# Mutating a nanobody against a streptococcal Type VII secretion protein

The target is a Type VII secretion protein from Streptococcus.

Target sequence: MKIITVGIKWREQIYDLKLPTQVSFKRVKELICESFSMMNQELPSHFDLQVTNKSIVFYDDDQIADFPLGNGDQLEIVGRKK

Starting nanobody, numbered sequentially along the chain: QVQLQESGGGLVQAGGSLRLSCAASGTNIRLSLLGWYRQAPGKERELVASIFVGDLTDYADSVKGRFTISRDNAKNTVYLQMNSLKPEDTAVYYCAVELILLPRSERESLYWGQGTQVTVSS

Predicted starting complex, target first:
């Protein structure tokens, strides 16, 4: 399996996330939600991820491995209306 | 604190089987990269098997088809089933847990057990 480390920005903090590339974008959002919950940090019930250093747009069923997302890339958690 | 306790090692004849266990505390293995490593005398520690989110697994070429990594999230325990053992599998086996999400300021993400000896006689 291939594993990458990406930066995740939420408010004023940056986190490093290790993730397998053989997962859907939806699954990545689930991992983030579960991981923040375990750190006792709340996220909006609906949020998006935006890639901030490259022109990549993901839909939920997209596989990460099919896109040029790699080590050191940056994503930001963006809240949405319910 | 993350703590790991391996068990299930021992002496076995070639062709035999052993099942290693690693009980974790202080973290939830569901959201971790889990691995078994081994170190034979005079050699460097090497990755044997890993399991990640979605039960994605990887194996060293020398153990493919003979070893199976698995986990039980409810018991917070990771396993290594070792079949068709060979004398060259003799080593101390270590469980490792790597946390997948950390604030960038944190540096400690990888934790090790104390190891369990596996000895395979001819």
């Amino acid at each position: 399996m291939k594993i990458i480390t990406v930066g995740i920005k939420w408010r004023e903090q940056i986190y490093d996330l290790k993730l397998p590339t053989q997962v859907s974008f939806k699954r990545v959002k689930e991992l983030i939600c579960e991981s923040f919950s375990m750190m006792n940090q709340e996220l909006p019930s609906h949020f998006d991820l935006q890639v901030t250093n490259k022109s990549i747009v993901f839909y939920d069923d997209d596989q990460i491995a099919d896109f040029p997302l790699g080590n050191g890339d940056q994503l930001e958690i963006v809240g949405r209306k319910k | 604190q993350v703590q790991l306790q391996e068990s299930g090692g021992g002496l076995v004849q070639a062709g035999g089987s052993l099942r290693l266990s690693c009980a974790a505390s202080g973290t939830n293995i569901r959201l971790s990269l889990l691995g078994w490593y081994r170190q034979a005398p005079g050699k460097e520690r090497e990755l044997v098997a890993s399991i990640f989110v979605g039960d994605l697994t990887d194996y060293a070429d020398s153990v493919k088809g003979r070893f199976t990594i698995s986990r039980d999230n409810a018991k917070n325990t990771v396993y290594l089933q070792m079949n068709s053992l060979k004398p060259e599998d003799t080593a101390v086996y270590y469980c490792a847990v790597e946390l997948i999400l950390l604030p960038r300021s944190e540096r400690e993400s990888l934790y090790w057990g104390q190891g369990t000896q596996v000895t395979v006689s001819s």

All structures and binding outcomes here are computed, not measured.

## N28→R, L101→I and S105→G

With these mutations in place, the target is predicted to be engaged about as well as by the baseline, our starting nanobody, which stays. In CDR1, R28 still rests against the target's M38. In CDR3, I101 keeps leucine's place in a largely hydrophobic patch formed by the target's Y15, L17, S35, F36 and M39. G105 gives up only a faint touch on target Q13, and the binder's V53 loses contact with target L31.

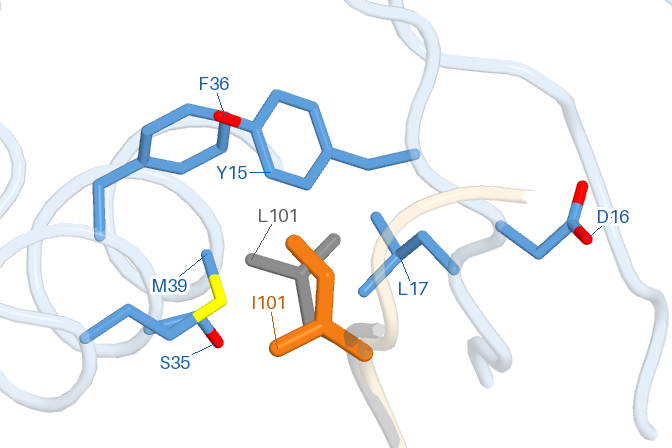
L101→I beside target Y15, L17, S35, F36 and M39, with the old side chain gray, the new one orange and target residues blue. Dashes in these pictures mark polar contacts in a single prediction; a bond that most other predictions lack is treated as absent in the text.

## L33→M and R104→M

Predicted affinity falls far below the baseline's. In CDR1, M33 only grazes target I3, where leucine sat snugly. In CDR3, M104 keeps the backbone hydrogen bond and packing with target I14, but an uncharged side chain cannot preserve arginine's salt bridge to D16. Either loss could be responsible.

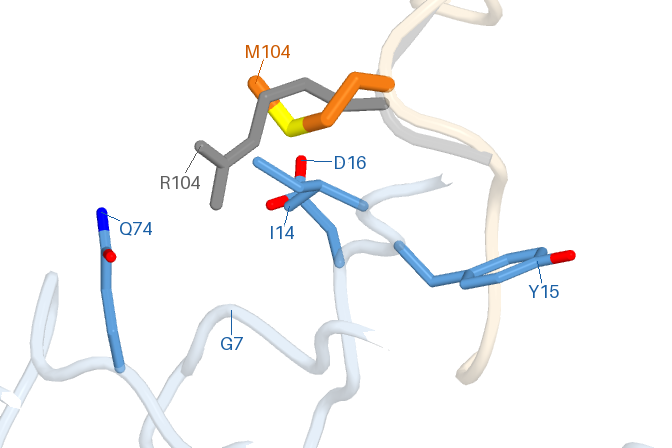
R104→M near target I14, Y15 and D16.

## L101→Y, P103→M and S105→H

This mutant should bind far less avidly than the baseline. The model cannot place it reliably, so there are no new contacts to read. All the mutations fall in CDR3, where L101 occupied the hydrophobic patch and P103 leaned on target Y15. Added bulk or the loss of proline's rigidity might disturb that fit.

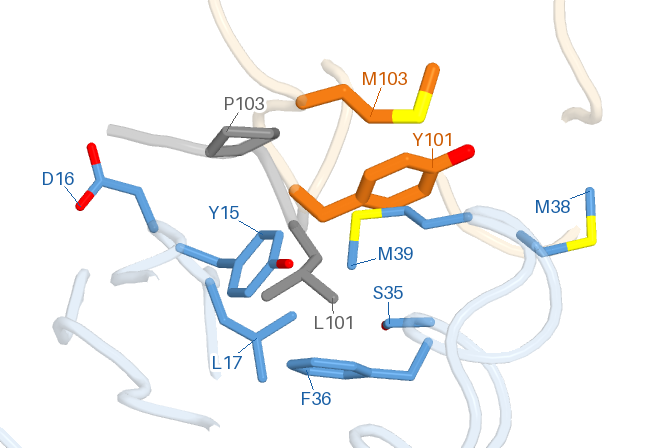
L101→Y and P103→M near target Y15, L17, F36 and M39.

## V53→A, L99→Y and L101→Y

This candidate looks like a much worse binder than the baseline in the predictions. Shortening V53 in CDR2 leaves only a weak touch on the target's helical R27 and L31. Y99, like leucine, hardly reaches target K18. Y101 meets the same patch as before, though its larger ring and polar hydroxyl may fit less comfortably.

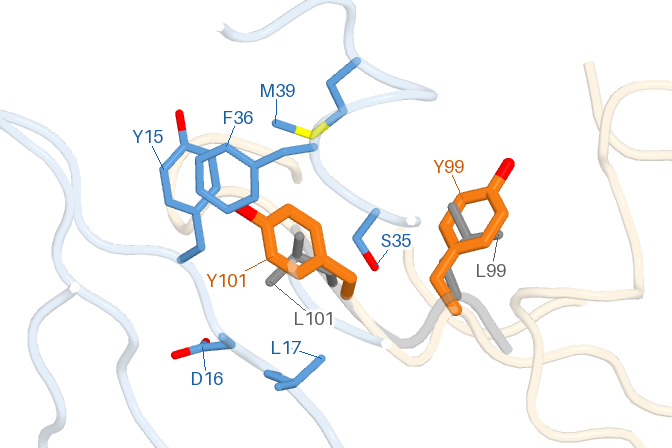
L101→Y and L99→Y, with target Y15, L17, S35, F36 and M39.

## L31→F and V53→P

With this pair, modelled binding is about as good as the baseline's, and neither mutation is kept. F31 in CDR1 lies against the target's helix at E34 and M38, as leucine did. P53 preserves the contact with target L31, which the binder's F52 now also reaches. Both sites appear to accept another nonpolar side chain.

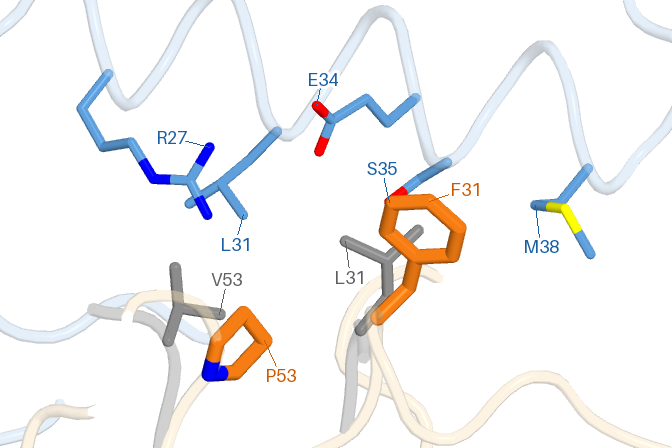
L31→F and V53→P beside target L31, E34 and M38.

## N28→Y and R30→Y

Computed affinity roughly matches the baseline's, so the baseline stands. Y28 retains the contact with target M38. Y30 gives up the salt bridge to target E34 and merely brushes R27, L31 and E34. That salt bridge may be dispensable, unless Y28 compensates for it.

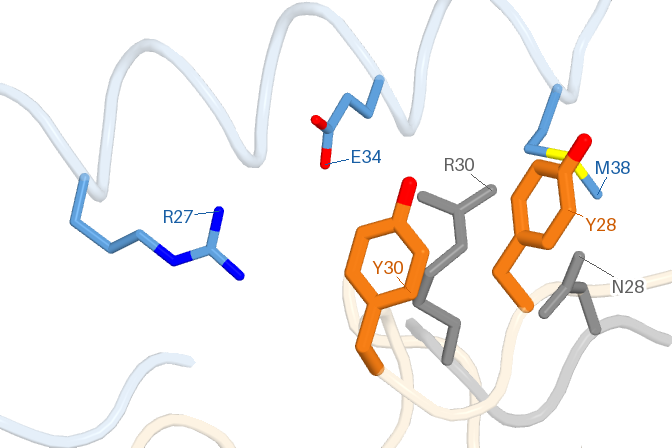
R30→Y and N28→Y near target R27, E34 and M38.

## L56→R and D58→R

This CDR2 mutant should bind less avidly than the baseline. R56 keeps the contact with target M1 but trades packing against P20 for a hydrogen bond to the Q22 backbone. R58 loses aspartate's hydrogen bond to the M1 backbone, and the binder's F52 loses K18. The added positive charge may also sit poorly near the target's N-terminus.

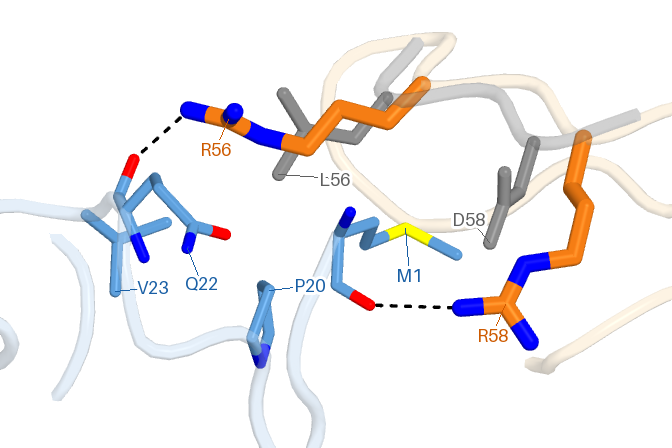
L56→R and D58→R near target M1, P20 and Q22.

## L31→I, L101→A and R104→Y

The model makes this candidate look like a far worse binder than the baseline, and finds no trustworthy arrangement for the complex. Alanine has little to offer the patch L101 occupied, and tyrosine lacks the charge that paired with target D16. These are plausible costs, but they cannot be separated from the change beside the target's helix at binder position 31.

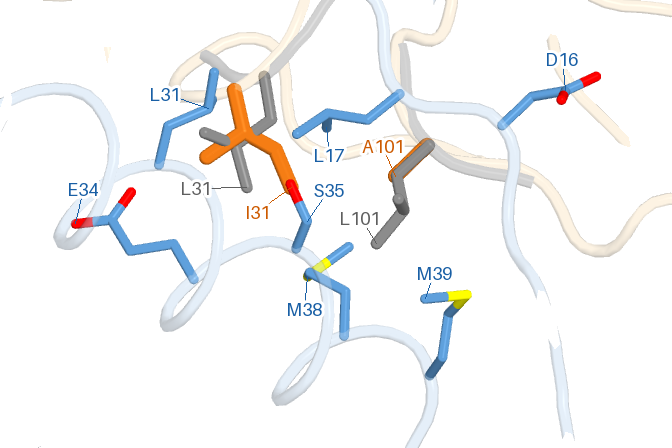
L101→A and L31→I, with target L17, E34, S35, M38 and M39.

## I100→M and L102→I

With these CDR3 mutations, the target is predicted to be engaged better than by the baseline, and both are carried forward. M100 keeps isoleucine's contact with target L17 and its backbone hydrogen bond to K18, while also reaching L31 on the helix. I102 preserves the backbone hydrogen bond to target D16. Methionine's longer, flexible chain spanning strand and helix is a likely explanation, though I102 may contribute.

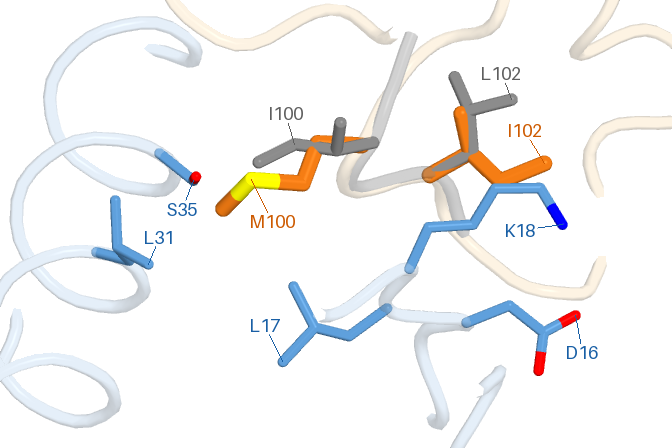
I100→M and L102→I beside target D16, L17, K18 and L31.

## L31→P, E98→D and R104→H

Predicted affinity drops far below that of the new baseline. P31 keeps target M38 but loses E34. H104 still contacts target I14 and D16, with a hydrogen bond replacing the salt bridge, probably a weaker arrangement for a mostly neutral side chain. D98 in CDR3 retains the salt bridge to target K18, and the binder's S109 gains a hydrogen bond to that lysine.

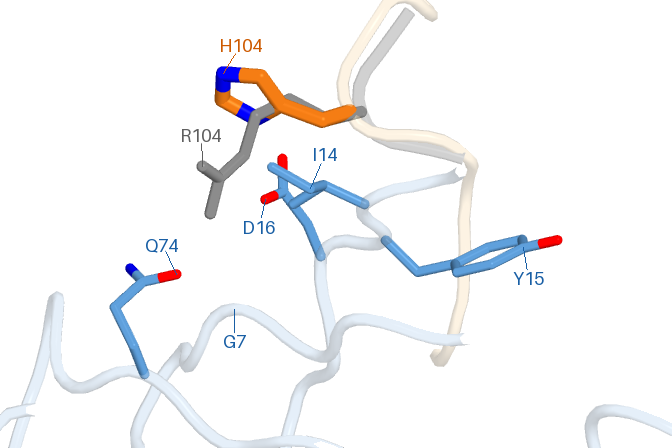
R104→H near target I14, Y15 and D16.

## F52→H and L56→V

This mutant should bind far less avidly than the baseline. F52 in CDR2 spreads across the target's M1, I3, K18, L19 and P20, whereas the smaller, more polar histidine holds only I3. V56 keeps target M1 but loses P20, and the binder's L33 slips off I3. Losing the phenyl ring's broad coverage seems the likeliest cause.

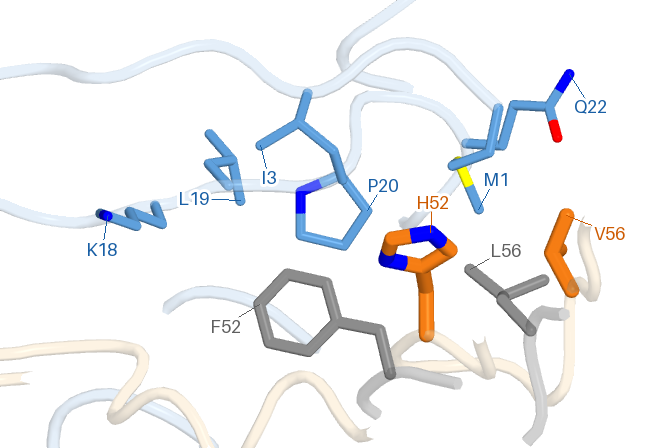
F52→H and L56→V near target M1, I3, K18, L19 and P20.

## S50→D, L56→F and D58→I

This CDR2 candidate looks much worse than the baseline in predicted binding. D50 loses serine's faint touch on target M1. F56 and I58 both settle against M1, but position 56 no longer meets P20 and the binder's F52 loses K18. Extra hydrophobic contact at the target's N-terminus apparently does not offset the other changes.

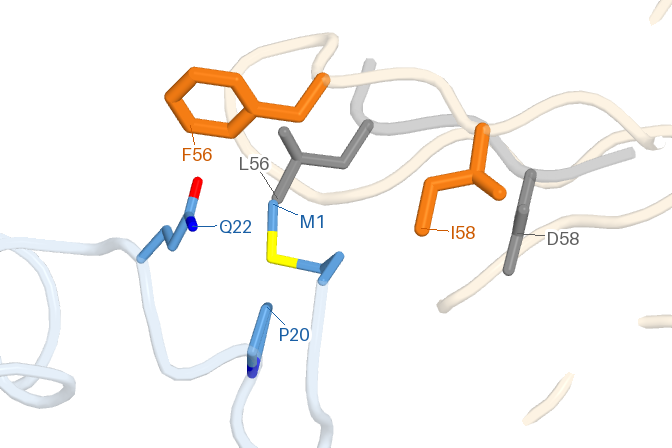
L56→F and D58→I beside target M1, P20 and Q22.

## E98→D and R107→G

With this pair, modelled binding is better than the baseline's, and both mutations are kept. The shorter D98 maintains packing and the salt bridge with target K18, and the binder's S109 again picks up a hydrogen bond there. CDR3 position 107 has no stable target contact before or after, so any effect of glycine is probably indirect. E98→D also appeared in an earlier, much weaker prediction, which suggests its companions there did the damage.

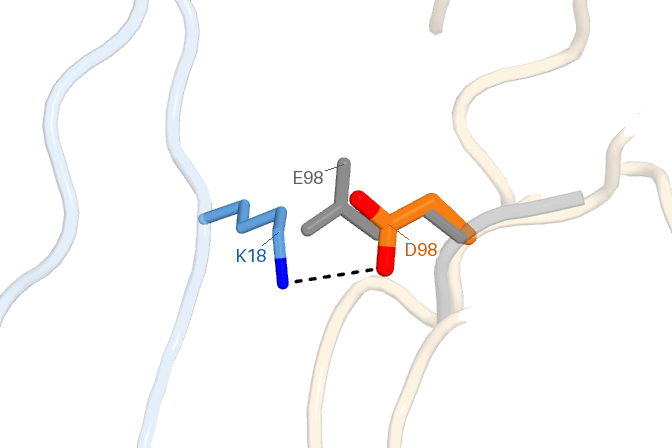
E98→D beside target K18.

## D98→N, L99→I and L101→F

Computed affinity is far lower than the updated baseline's. N98 still touches target K18 but lacks the charge for a salt bridge, while I99 stays marginal. F101 extends the patch contacts to target I8 and I32, yet the binder's F52 loses K18 and V53 loses P20. The larger ring may shift the binder, and the missing charge may be costly too.

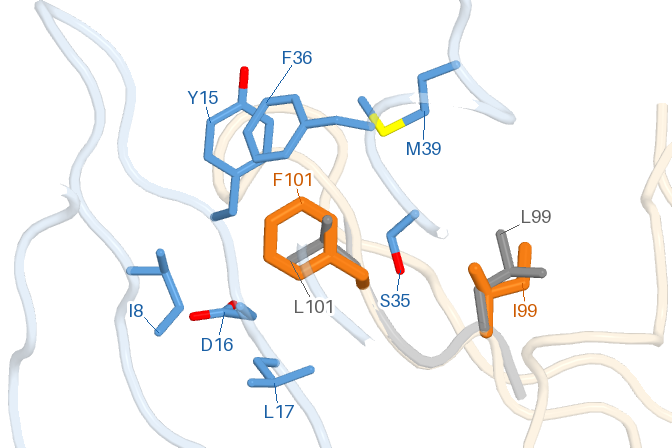
L101→F and L99→I, with target I8, Y15, L17, F36 and M39.

## D98→Q, M100→W and P103→V

This mutant should bind far less avidly than the baseline. Q98 also forfeits the salt bridge to target K18, while V103 keeps the contact with Y15. W100 adds target P20 and I32 and a hydrogen bond to S35, but the binder's F52 comes away from I3, K18 and L19. Tryptophan may be gaining its contacts by crowding F52 out.

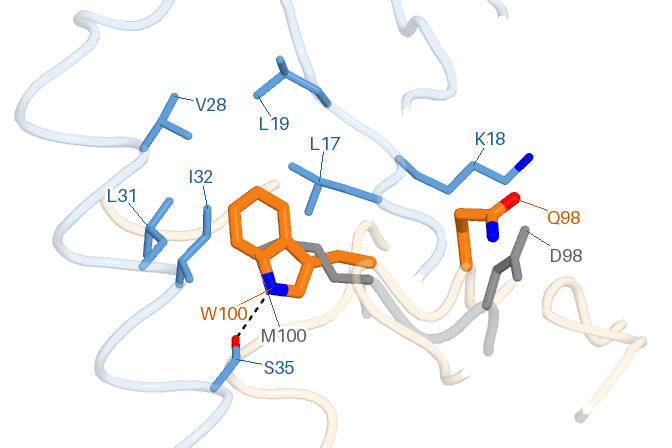
M100→W and D98→Q near target L17, K18, L31, I32 and S35.

## L31→S and L33→I

This CDR1 candidate looks like a much worse binder than the baseline in the model. The binder's L31 covered target E34, S35 and M38, but small, polar serine only skims S35. I33 contacts target K18 in place of I3, and the binder's V53 loses P20. Thinner hydrophobic coverage of both helix and strand could explain the decline.

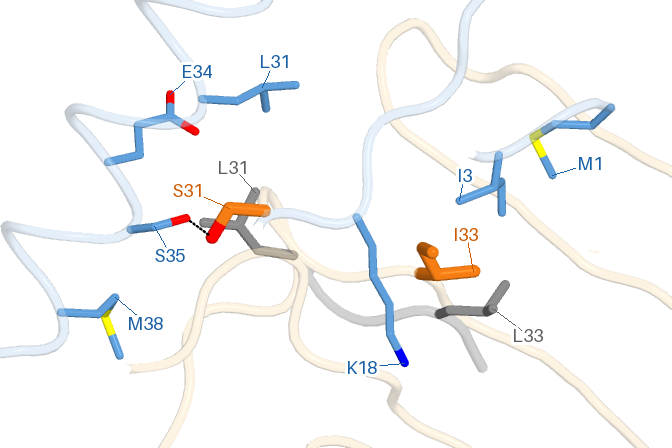
L31→S and L33→I near target I3, K18, E34, S35 and M38.

## G54→D, L56→V and L99→K

With these mutations, the target is predicted to be engaged better than by the baseline, and all are carried forward. D54 gives CDR2 a salt bridge to target R27 where glycine had no steady contact. V56 moves from target M1 and P20 to K2 and I3, and the binder's T57 gains a backbone hydrogen bond to K2. K99 remains peripheral.

Elsewhere, binder L33 gains target K18 and P103 gains M39, while F52 loses M1 and S109 loses its bond to K18. The new charge pair is an appealing explanation, but it is not tested alone. L56→V fared badly alongside F52→H, so its effect may depend on its neighbors.

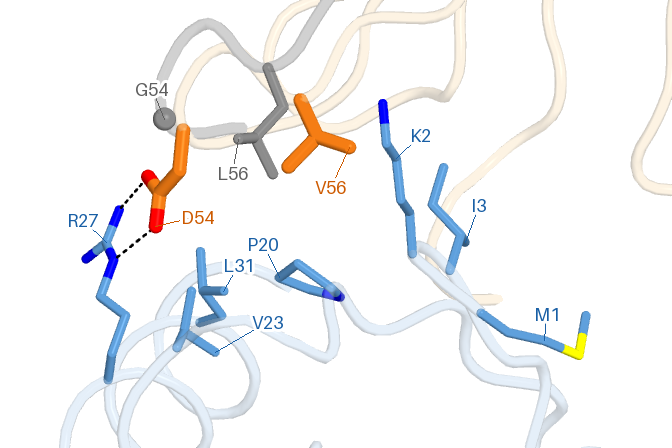
L56→V and G54→D near target K2, I3, P20 and R27.

## L33→F, V56→P and L101→I

Predicted affinity falls far below this baseline's. F33 adds target M1 to its contacts, but P56 leaves K2 and I3 for M1, and the binder's T57 loses its hydrogen bond to K2. I101 loses target S35. Binder F52 trades L19 for M1 and M100 loses packing against K18, although S109 regains its bond there. Since L101→I was tolerated in an earlier combination, the rearrangement around positions 33 and 56 is the stronger suspect.

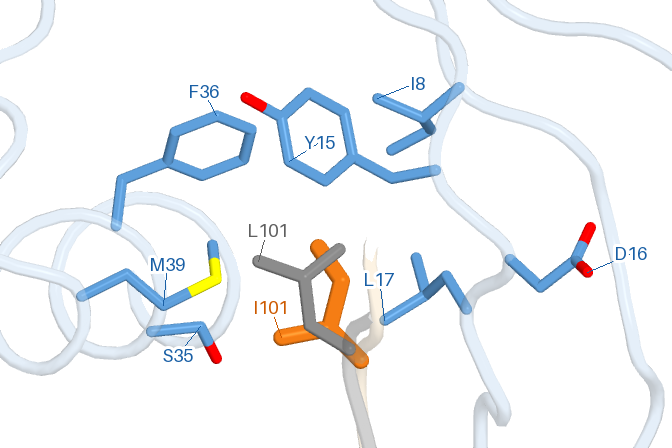
L101→I beside target Y15, L17, S35, F36 and M39.

## What this target wants from a binder

The best design carries G54→D, L56→V, E98→D, L99→K, I100→M, L102→I and R107→G. It is predicted to bind far better than the starting nanobody, with a confidently modelled interface.

Final sequence: QVQLQESGGGLVQAGGSLRLSCAASGTNIRLSLLGWYRQAPGKERELVASIFVDDVTDYADSVKGRFTISRDNAKNTVYLQMNSLKPEDTAVYYCAVDKMLIPRSEGESLYWGQGTQVTVSS

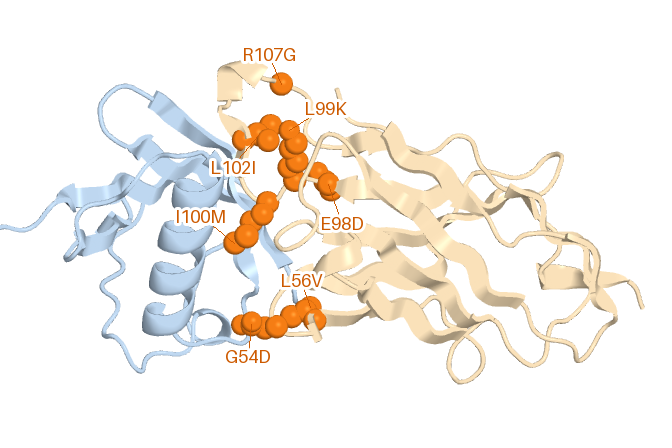
The final complex, with the target pale blue, the binder pale orange and side chains that differ from the start as orange spheres.

The predictions favor a CDR3 that runs along the target's strand, with binder positions 100, 102 and 104 making backbone hydrogen bonds to K18, D16 and I14. They favor an acid at binder position 98 facing K18 and arginine at 104 facing D16. Medium-sized nonpolar side chains fit between these charges: methionine at 100, leucine at 101 and proline at 103.

In CDR2, the predictions favor phenylalanine at 52 across target I3 and K18 to P20, a compact nonpolar residue at 53, and the combination of D54 facing R27 with V56 beside K2 and I3. In CDR1, they favor leucine at 33 and a substantial hydrophobic residue at 31 against the helix, while positions 28 and 30 appear more forgiving.

The changes to avoid are neutralizing binder positions 98 or 104, putting aromatic rings at 100 or 101, and replacing the hydrophobic residues at 31 or 52 with smaller, polar ones. Each accompanied a large predicted loss, though always with other mutations. Extra contacts for a bulky side chain are no guarantee of a gain, particularly when F52 loses its own.